The binder covered a patch of RuvC, the bacterial enzyme that cuts Holliday junctions, where an exposed β-strand ran beside a glutamate-rich helix. The patch offered backbone hydrogen bonds, negative charge and some nonpolar surface.

Target sequence: MGIDPGLNITGYGVVRVSGGQFQLVEAGVVRSPAKAAIEVRLTEIYSGVVEVIEEHRPDFVALEQLFSHYSRPKTAILMGHARGVICLAAGSAGIPVKSFEPTKVKKVMTGNGHAPKHQMQQAVKLQLNLNEVPEPADVADALSIAICGFHLSHNPLFG

The starting design, a 63-residue minibinder: HREMTEEEIRERVRRTPEILVRRAKRGSEKPDEEAEVEIEREGNEITVRVRHGGAVNIRVLNV

Modelled complex:
């Protein structure tokens, strides 16, 4: 299971591998109300992620590492909060968390660590054999993280 | 016994839209807006899509 953390919109993607092929199980978003108090927003993120984890019980939850060079420190702190409750949700369900650098995710998915968004979206569509690019982009990003997490877990040369 | 298998499929297909609608509406600013549900079957796969607030929640069921 891959998760793209966001305080307003968190993307998630659950995939499985069968016969060397990735298959979509479930993907979508968890929202938190932008005008609600922080404890309400984090509760909605936590609860939404726990529901998906408990239903599908993935082998692991994959996340991207946080950037240390965000131009808006308050945004970086809030993203840290969102990521923290997602880790808590996985931990409360007994599911291990694996973290990856964003450039490594792009390199695994496309062969290019600086791949543009549309290239990442097409790679996800192709690997999952989808008829259309997943929307919003947060969902495609979460699916990329899930696929990358599988590859890096089964090939420890990257981990 | 085919009847048990069909009933299991029917139950999963019936439950999935409600589950995805609830997930799509969690934390939504417009929870009273109706979610658009689309169900498609292709071979042994049933795909359920729920559209709400500009996002799509998707589940694929194997039959």
């Amino acid at each position: 299971m891959g998760i793209d953390p966001g305080l307003n919109i968190t993307g998630y993607g659950v995939v499985r591998v069968s016969g060397g092929q990735f298959q979509l199980v479930e993907a979508g978003v968890v929202r938190s109300p932008a005008k609600a108090a922080i404890e309400v927003r984090l509760t909605e993120i936590y609860s939404g992620v726990v529901e998906v984890i408990e239903e599908h019980r993935p082998d692991f939850v994959a996340l991207e590492q946080l950037f240390s060079h965000y131009s808006r420190p308050k945004t970086a702190i809030l993203m840290g909060h969102a990521r923290g409750v997602i880790c808590l949700a996985a931990g409360s369900a007994g599911i291990p968390v694996k973290s990856f650098e964003p450039t490594k995710v792009k390199k695994v998915m496309t062969g290019n660590g600086h791949a543009p968004k549309h290239q990442m979206q097409q790679a996800v569509k192709l690997q999952l054999n989808l008829n259309e690019v997943p929307e919003p982009a947060d969902v495609a990003d979460a699916l990329s993280i899930a696929i990358c997490g599988f590859h890096l877990s089964h090939n420890p040369l990257f981990g | 016994h085919r009847e048990m298998t069909e009933e299991e499929i029917r139950e999963r297909v019936r439950r999935t839209p409600e589950i995805l609608v609830r997930r799509a509406k969690r934390g939504s600013e417009k929870p009273d807006e109706e979610a658009e549900v689309e169900i498609e079957r292709e071979g042994n796969e049933i795909t359920v899509r729920v559209r709400h607030g500009g996002a799509v929640n998707i589940r694929v069921l194997n039959v």

Every structure and every shift in binding described here came from calculation, not experiment. Each candidate was compared with the baseline, the best design up to that point.

## Candidate 1: loop and tail

Gly53Gln + Asn62Asp left predicted binding about the same. The binder's loop position 53 kept its backbone hydrogen bond to target Arg31, an interaction that needs no side chain. Asp62 gained a salt bridge to target Arg16, while binder Ala24 lost its bond to Arg31.

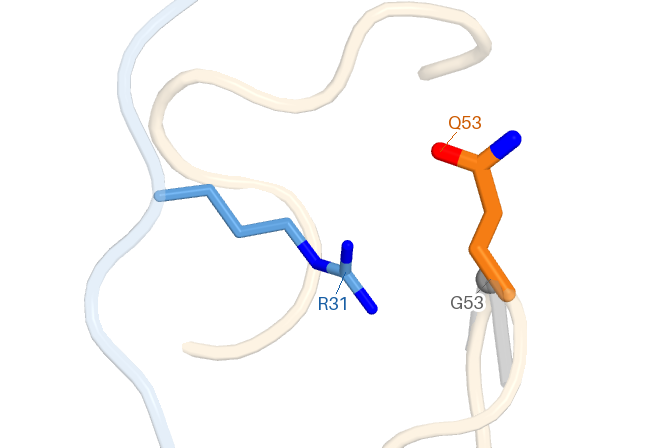
Gly53Gln beside target Arg31, with the old side chain gray, the new one orange and target residues blue. These views use one predicted model apiece and draw its polar contacts as dashes; some don't hold up in repeat predictions, and the text doesn't count them.

## Candidate 2: helix and tail

Arg23Phe + Asn62Asp was a poorer predicted binder. From the binder's helix, Arg23 had formed salt bridges with target Glu26, Glu51 and Glu55, whereas the phenylalanine only rested against Glu26. Asp62 again paired with target Arg16, apparently too little compensation.

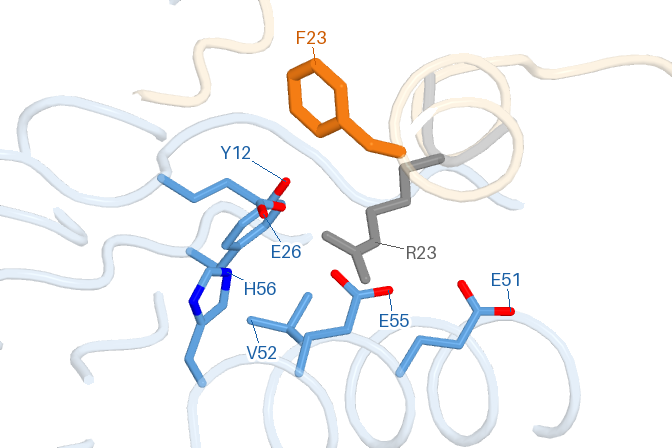
Arg23Phe with target Tyr12, Glu26, Glu51, Val52 and Glu55.

## Candidate 3: positions 28 and 62

The calculation disfavored Ser28Lys + Asn62Glu. Ser28, in the loop after the binder's helix, had only grazed target Arg31. Lysine pressed a second positive charge against it, a plausible source of repulsion, and Glu62 formed no salt bridge with target Arg16.

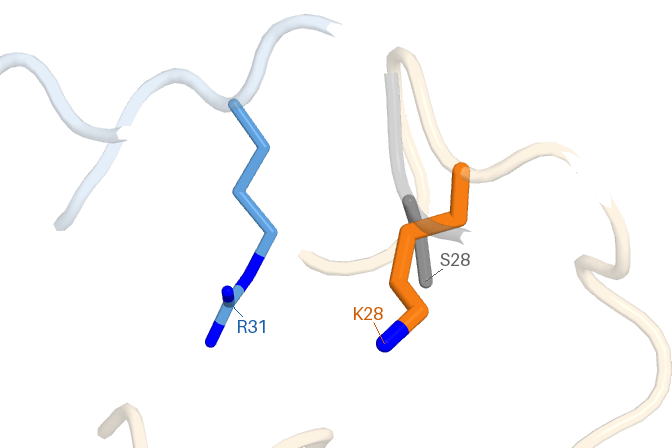
Ser28Lys beside target Arg31.

## Candidate 4: within the helix

Pro17Ala + Arg23Phe was a better predicted binder and became the baseline. This time Phe23 traded the arginine's salt bridges for a niche among target Tyr12, Val30, Gly48, Glu51 and Val52, largely nonpolar surroundings that suit a ring. Position 17 made no lasting contact, but removing a helical proline may have helped the ring settle there.

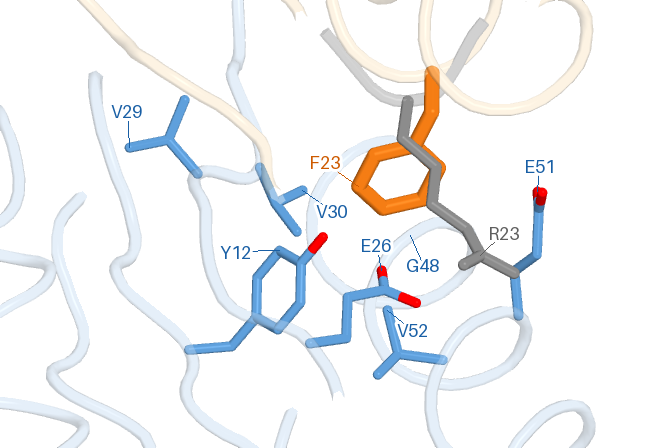
Arg23Phe with target Tyr12, Val30, Gly48, Glu51 and Val52.

## Candidate 5: the first two strands

With Glu38Thr + His52Phe, the modelled interaction got stronger, and both substitutions were carried forward. Binder Phe52 kept the histidine's backbone hydrogen bond to target Arg31 and also lay against that arginine, a common pairing for aromatic rings. Position 38 stayed clear of the target, though an indirect contribution remained possible.

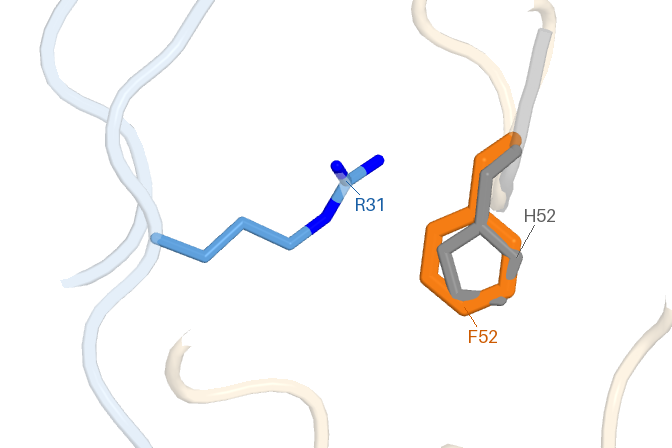
His52Phe beside target Arg31.

## Candidate 6: positions 28 and 40

The predicted effect of Ser28Arg + Glu40Gln was negative. Binder Arg28 lost serine's faint contact with target Arg31, and position 40 still only brushed target Asn131. Binder Arg26 and Glu29 lost hydrogen bonds to the backbone of target Glu44 and Lys35, suggesting a disturbed loop.

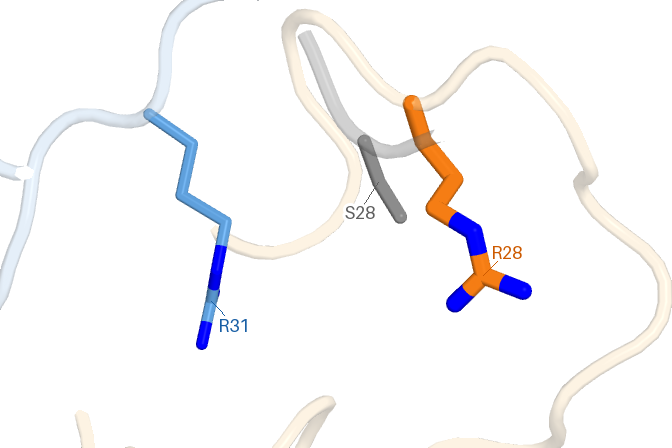
Ser28Arg near target Arg31.

## Candidate 7: second strand and loop

Arg49Thr + Gly53Gln was predicted to be harmless, and the baseline stayed. Binder position 49 had no persistent contact before or after, and Gln53 again preserved the backbone bond to target Arg31. Losing the salt bridge from binder Arg51 to target Glu135 carried no evident cost.

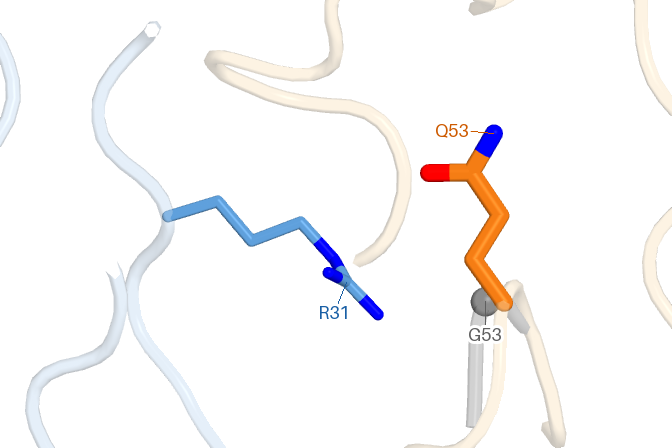
Gly53Gln next to target Arg31.

## Candidate 8: positions 19 and 44

Ile19Thr + Asn44Tyr was strongly disfavored by the calculation, which found no reliable binding arrangement. In the binder, helical Ile19 had scarcely reached target Glu51, and loop residue Asn44 had been off the interface, so the contacts offered no explanation.

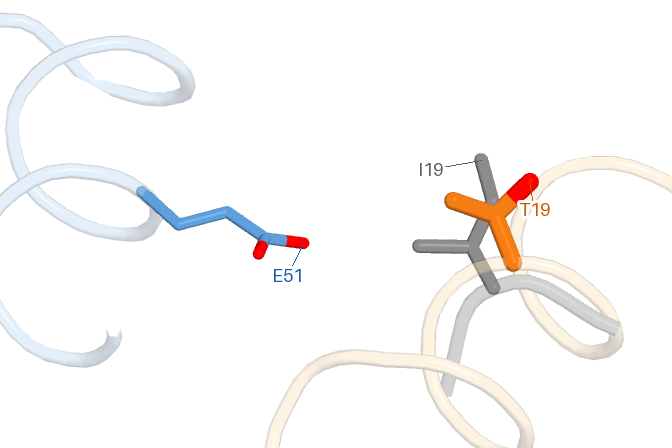
Ile19Thr near target Glu51, overlaid on the baseline's pose.

## Candidate 9: positions 19 and 39

Ile19Thr + Ile39Val made little difference to predicted binding and was not kept. Binder Thr19 skimmed target Glu51 as isoleucine had, and strand position 39 remained out of contact. Tolerance of Thr19 here pointed to Asn44Tyr as the likelier problem in the previous candidate.

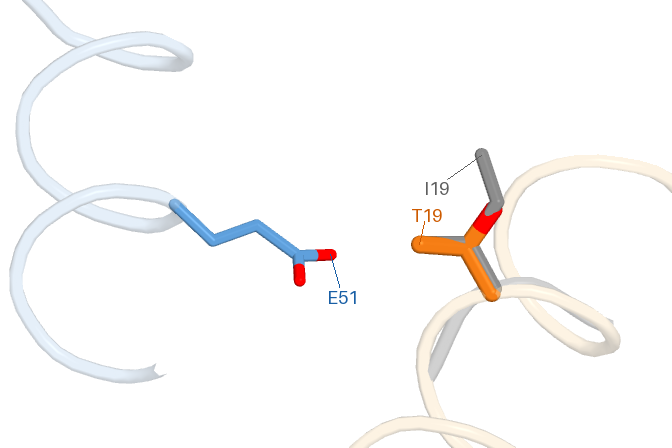
Ile19Thr beside target Glu51.

## Candidate 10: positions 27 and 52

The modelled interaction got much weaker with Gly27Tyr + Phe52Trp. Binder Trp52 retained phenylalanine's contacts with target Arg31. Tyr27 replaced a barely engaged glycine and hydrogen-bonded to target Glu44, but neighbors Arg26 and Glu29 lost their bonds to the target's backbone. The binder's loop may have needed glycine's small size or flexibility.

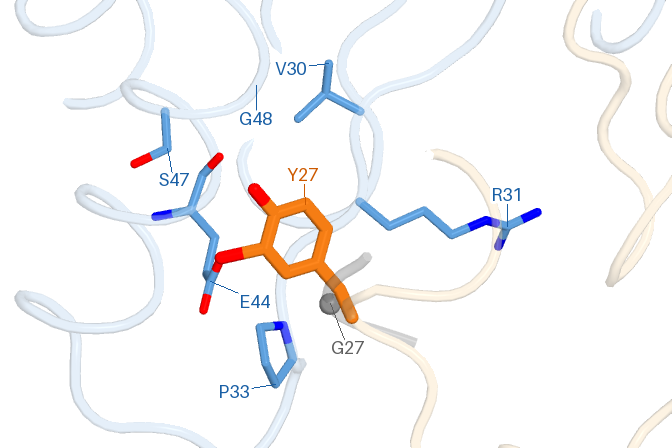
Gly27Tyr with target Arg31, Pro33, Glu44 and Ser47.

## Candidate 11: second and third strands

Phe52Glu + Arg59Asn was a far poorer predicted binder, with no trustworthy pose. The pair removed both the binder's ring against target Arg31 and its arginine bridging target Glu26 and Glu55. Either loss could have mattered, as could adding negative charge near an acidic surface.

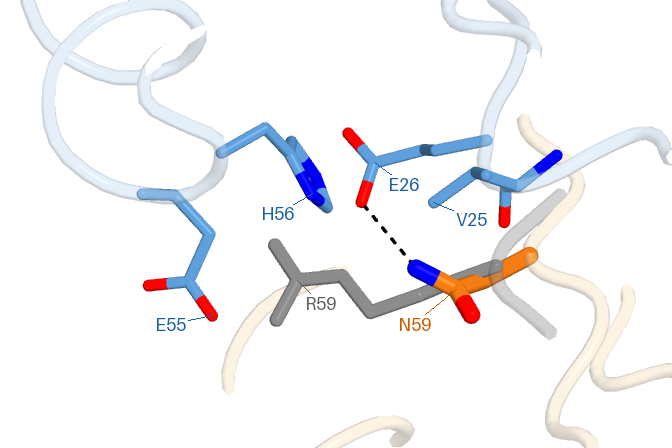
Arg59Asn with target Val25, Glu26, Glu55 and His56.

## Candidate 12: first and third strands

The predicted effect of Glu40Lys + Val60Thr was neutral, leaving the baseline in place. Binder Thr60, similar in shape to valine, kept the backbone pairing with target Val25 and exchanged packing on target Leu24 for a hydrogen bond to its backbone. Lys40 remained marginal, near target Asn131.

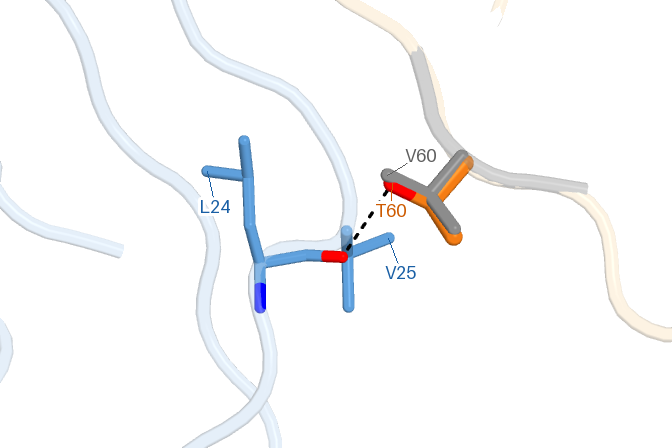
Val60Thr with target Leu24 and Val25.

## Candidate 13: positions 22 and 60

Arg22Gln + Val60Tyr was predicted to be very harmful, and no dependable complex emerged. Glutamine could not reproduce binder Arg22's salt bridge to target Glu51. Tyrosine may also have been too bulky where valine had sat against target Leu24.

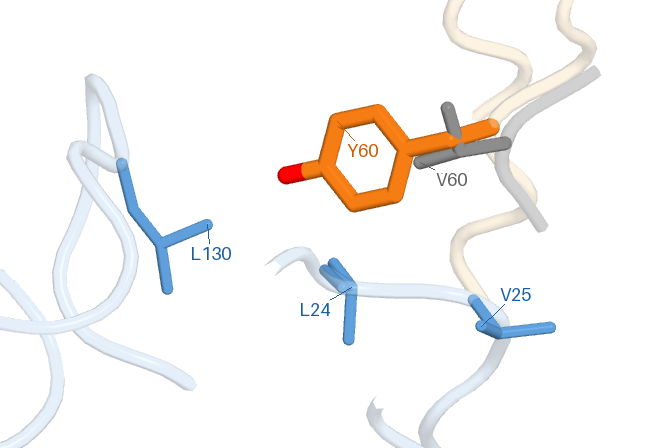
Val60Tyr overlaid on the baseline's pose, with target Leu24, Val25 and Leu130.

## Candidate 14: positions 26 and 40

Arg26Ile + Glu40Tyr had a large negative predicted effect. Binder Arg26 had held target Glu44 through a salt bridge and a hydrogen bond to its backbone. Isoleucine offered only packing, against target Arg31, Pro33 and Glu44, and Tyr40 stayed off the target. Binder Arg22 and Glu29 also lost polar contacts, suggesting a wider shift.

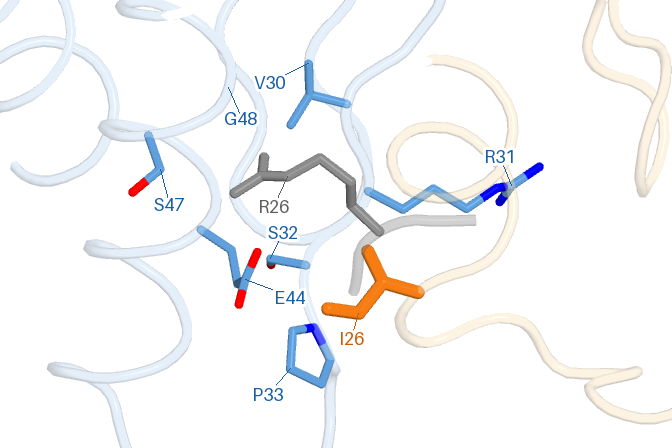
Arg26Ile with target Arg31, Pro33, Glu44 and Ser47.

## Candidate 15: helix and adjoining loop

Arg22Gln + Arg26His weakened the modelled interaction. Binder Gln22 let go of target Glu51, while His26 hydrogen-bonded to target Glu44 without a salt bridge. Removing two positive charges from this acidic helix's neighborhood was the likely cost.

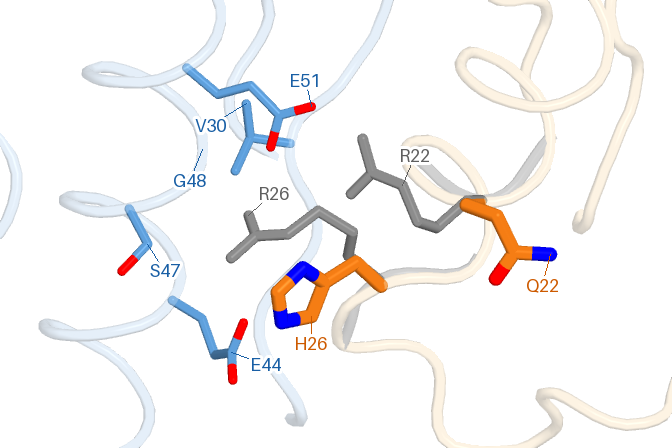
Arg26His and Arg22Gln with target Glu44, Ser47 and Glu51.

## Candidate 16: positions 26 and 59

Arg26Lys + Arg59Ala was about as good a predicted binder as the baseline, which stood. Binder Lys26 preserved both links to target Glu44 and added a hydrogen bond to target Ser47. Ala59 gave up the salt bridges to target Glu26 and Glu55, so either these were dispensable or lysine made up for them.

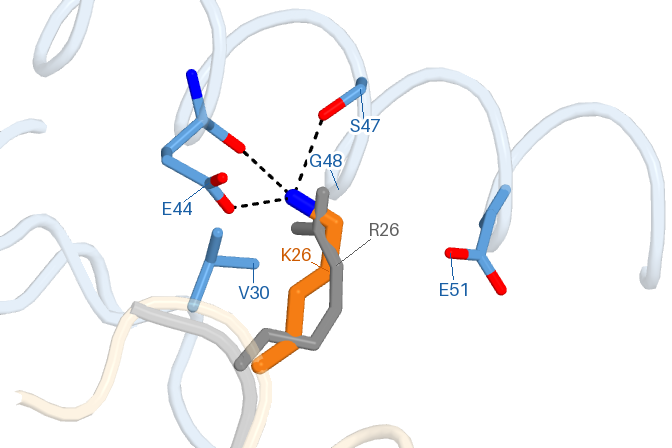
Arg26Lys with target Glu44, Ser47 and Gly48.

## Candidate 17: helix and third strand

The calculation heavily disfavored Leu20Arg + Asn57Ala. Binder Asn57 had hydrogen-bonded to target Tyr12 and the backbone of Val29, which alanine's side chain could not do. Arg20, replacing a lightly engaged leucine, reached target Tyr12, Glu26 and Glu55, but binder Arg59 lost Glu55. The new salt bridges apparently could not replace a well-fitted polar residue.

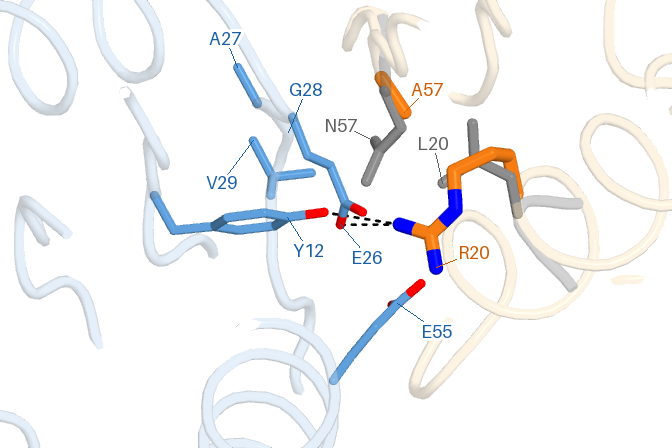
Asn57Ala and Leu20Arg with target Tyr12, Glu26, Val29 and Glu55.

## Candidate 18: positions 19 and 28

Ile19Met + Ser28Trp was predicted to be harmful. Binder Met19 stayed peripheral, near target Glu55. Trp28 leaned on target Arg31, but binder Glu29 lost its hydrogen bonds to the backbone of target Ala34 and Lys35, again suggesting that the loop accommodated larger residues poorly.

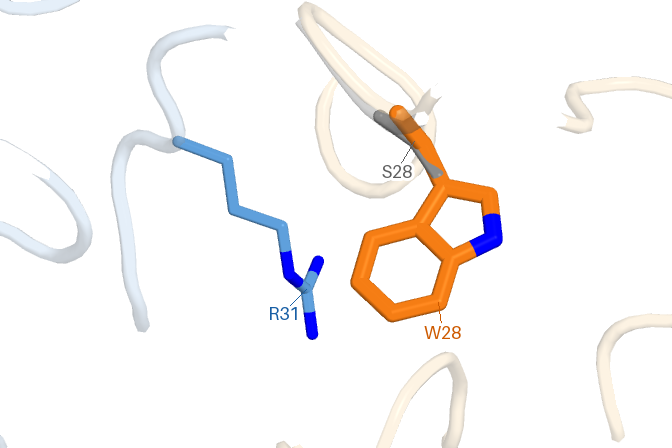
Ser28Trp beside target Arg31.

## What the target wanted

The best design was candidate 5, carrying Pro17Ala + Arg23Phe + Glu38Thr + His52Phe. It was a far better predicted binder than the start, with a confidently modelled interface.

Final sequence: HREMTEEEIRERVRRTAEILVRFAKRGSEKPDEEAEVTIEREGNEITVRVRFGGAVNIRVLNV

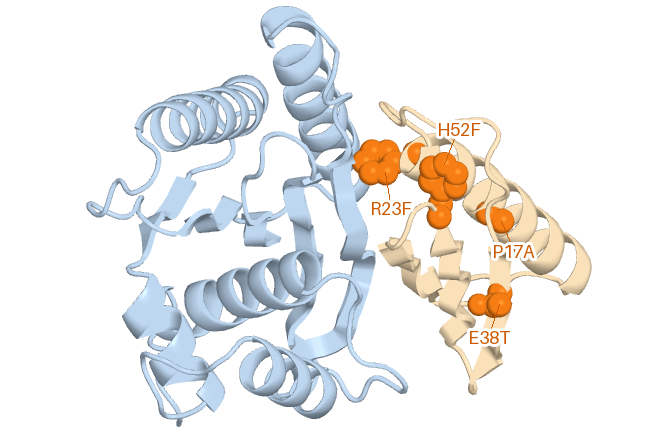
The final complex, target pale blue and binder pale orange, with side chains that differ from the start as orange spheres.

The predictions favored an interface built on backbone pairing, from binder Ile58 and Val60 to target Ala27 and Val25, with Asn57 bonding to target Tyr12 and Val29. They also favored two aromatic rings: binder Phe23, accompanied by Ala17, in the niche by target Val30 and Val52, and binder Phe52 against target Arg31. The acidic helix appeared to suit arginine at binder position 22 and arginine or lysine at 26, while position 60 accepted compact valine or threonine.

Since substitutions came in pairs, individual roles remained inferences. Still, the calculations argued against enlarging binder Gly27 or Ser28, placing tyrosine at 44 or 60, removing the charge at 26, or giving up Asn57. New contacts tended not to improve predicted binding when they came at the expense of hydrogen bonds to the target's backbone.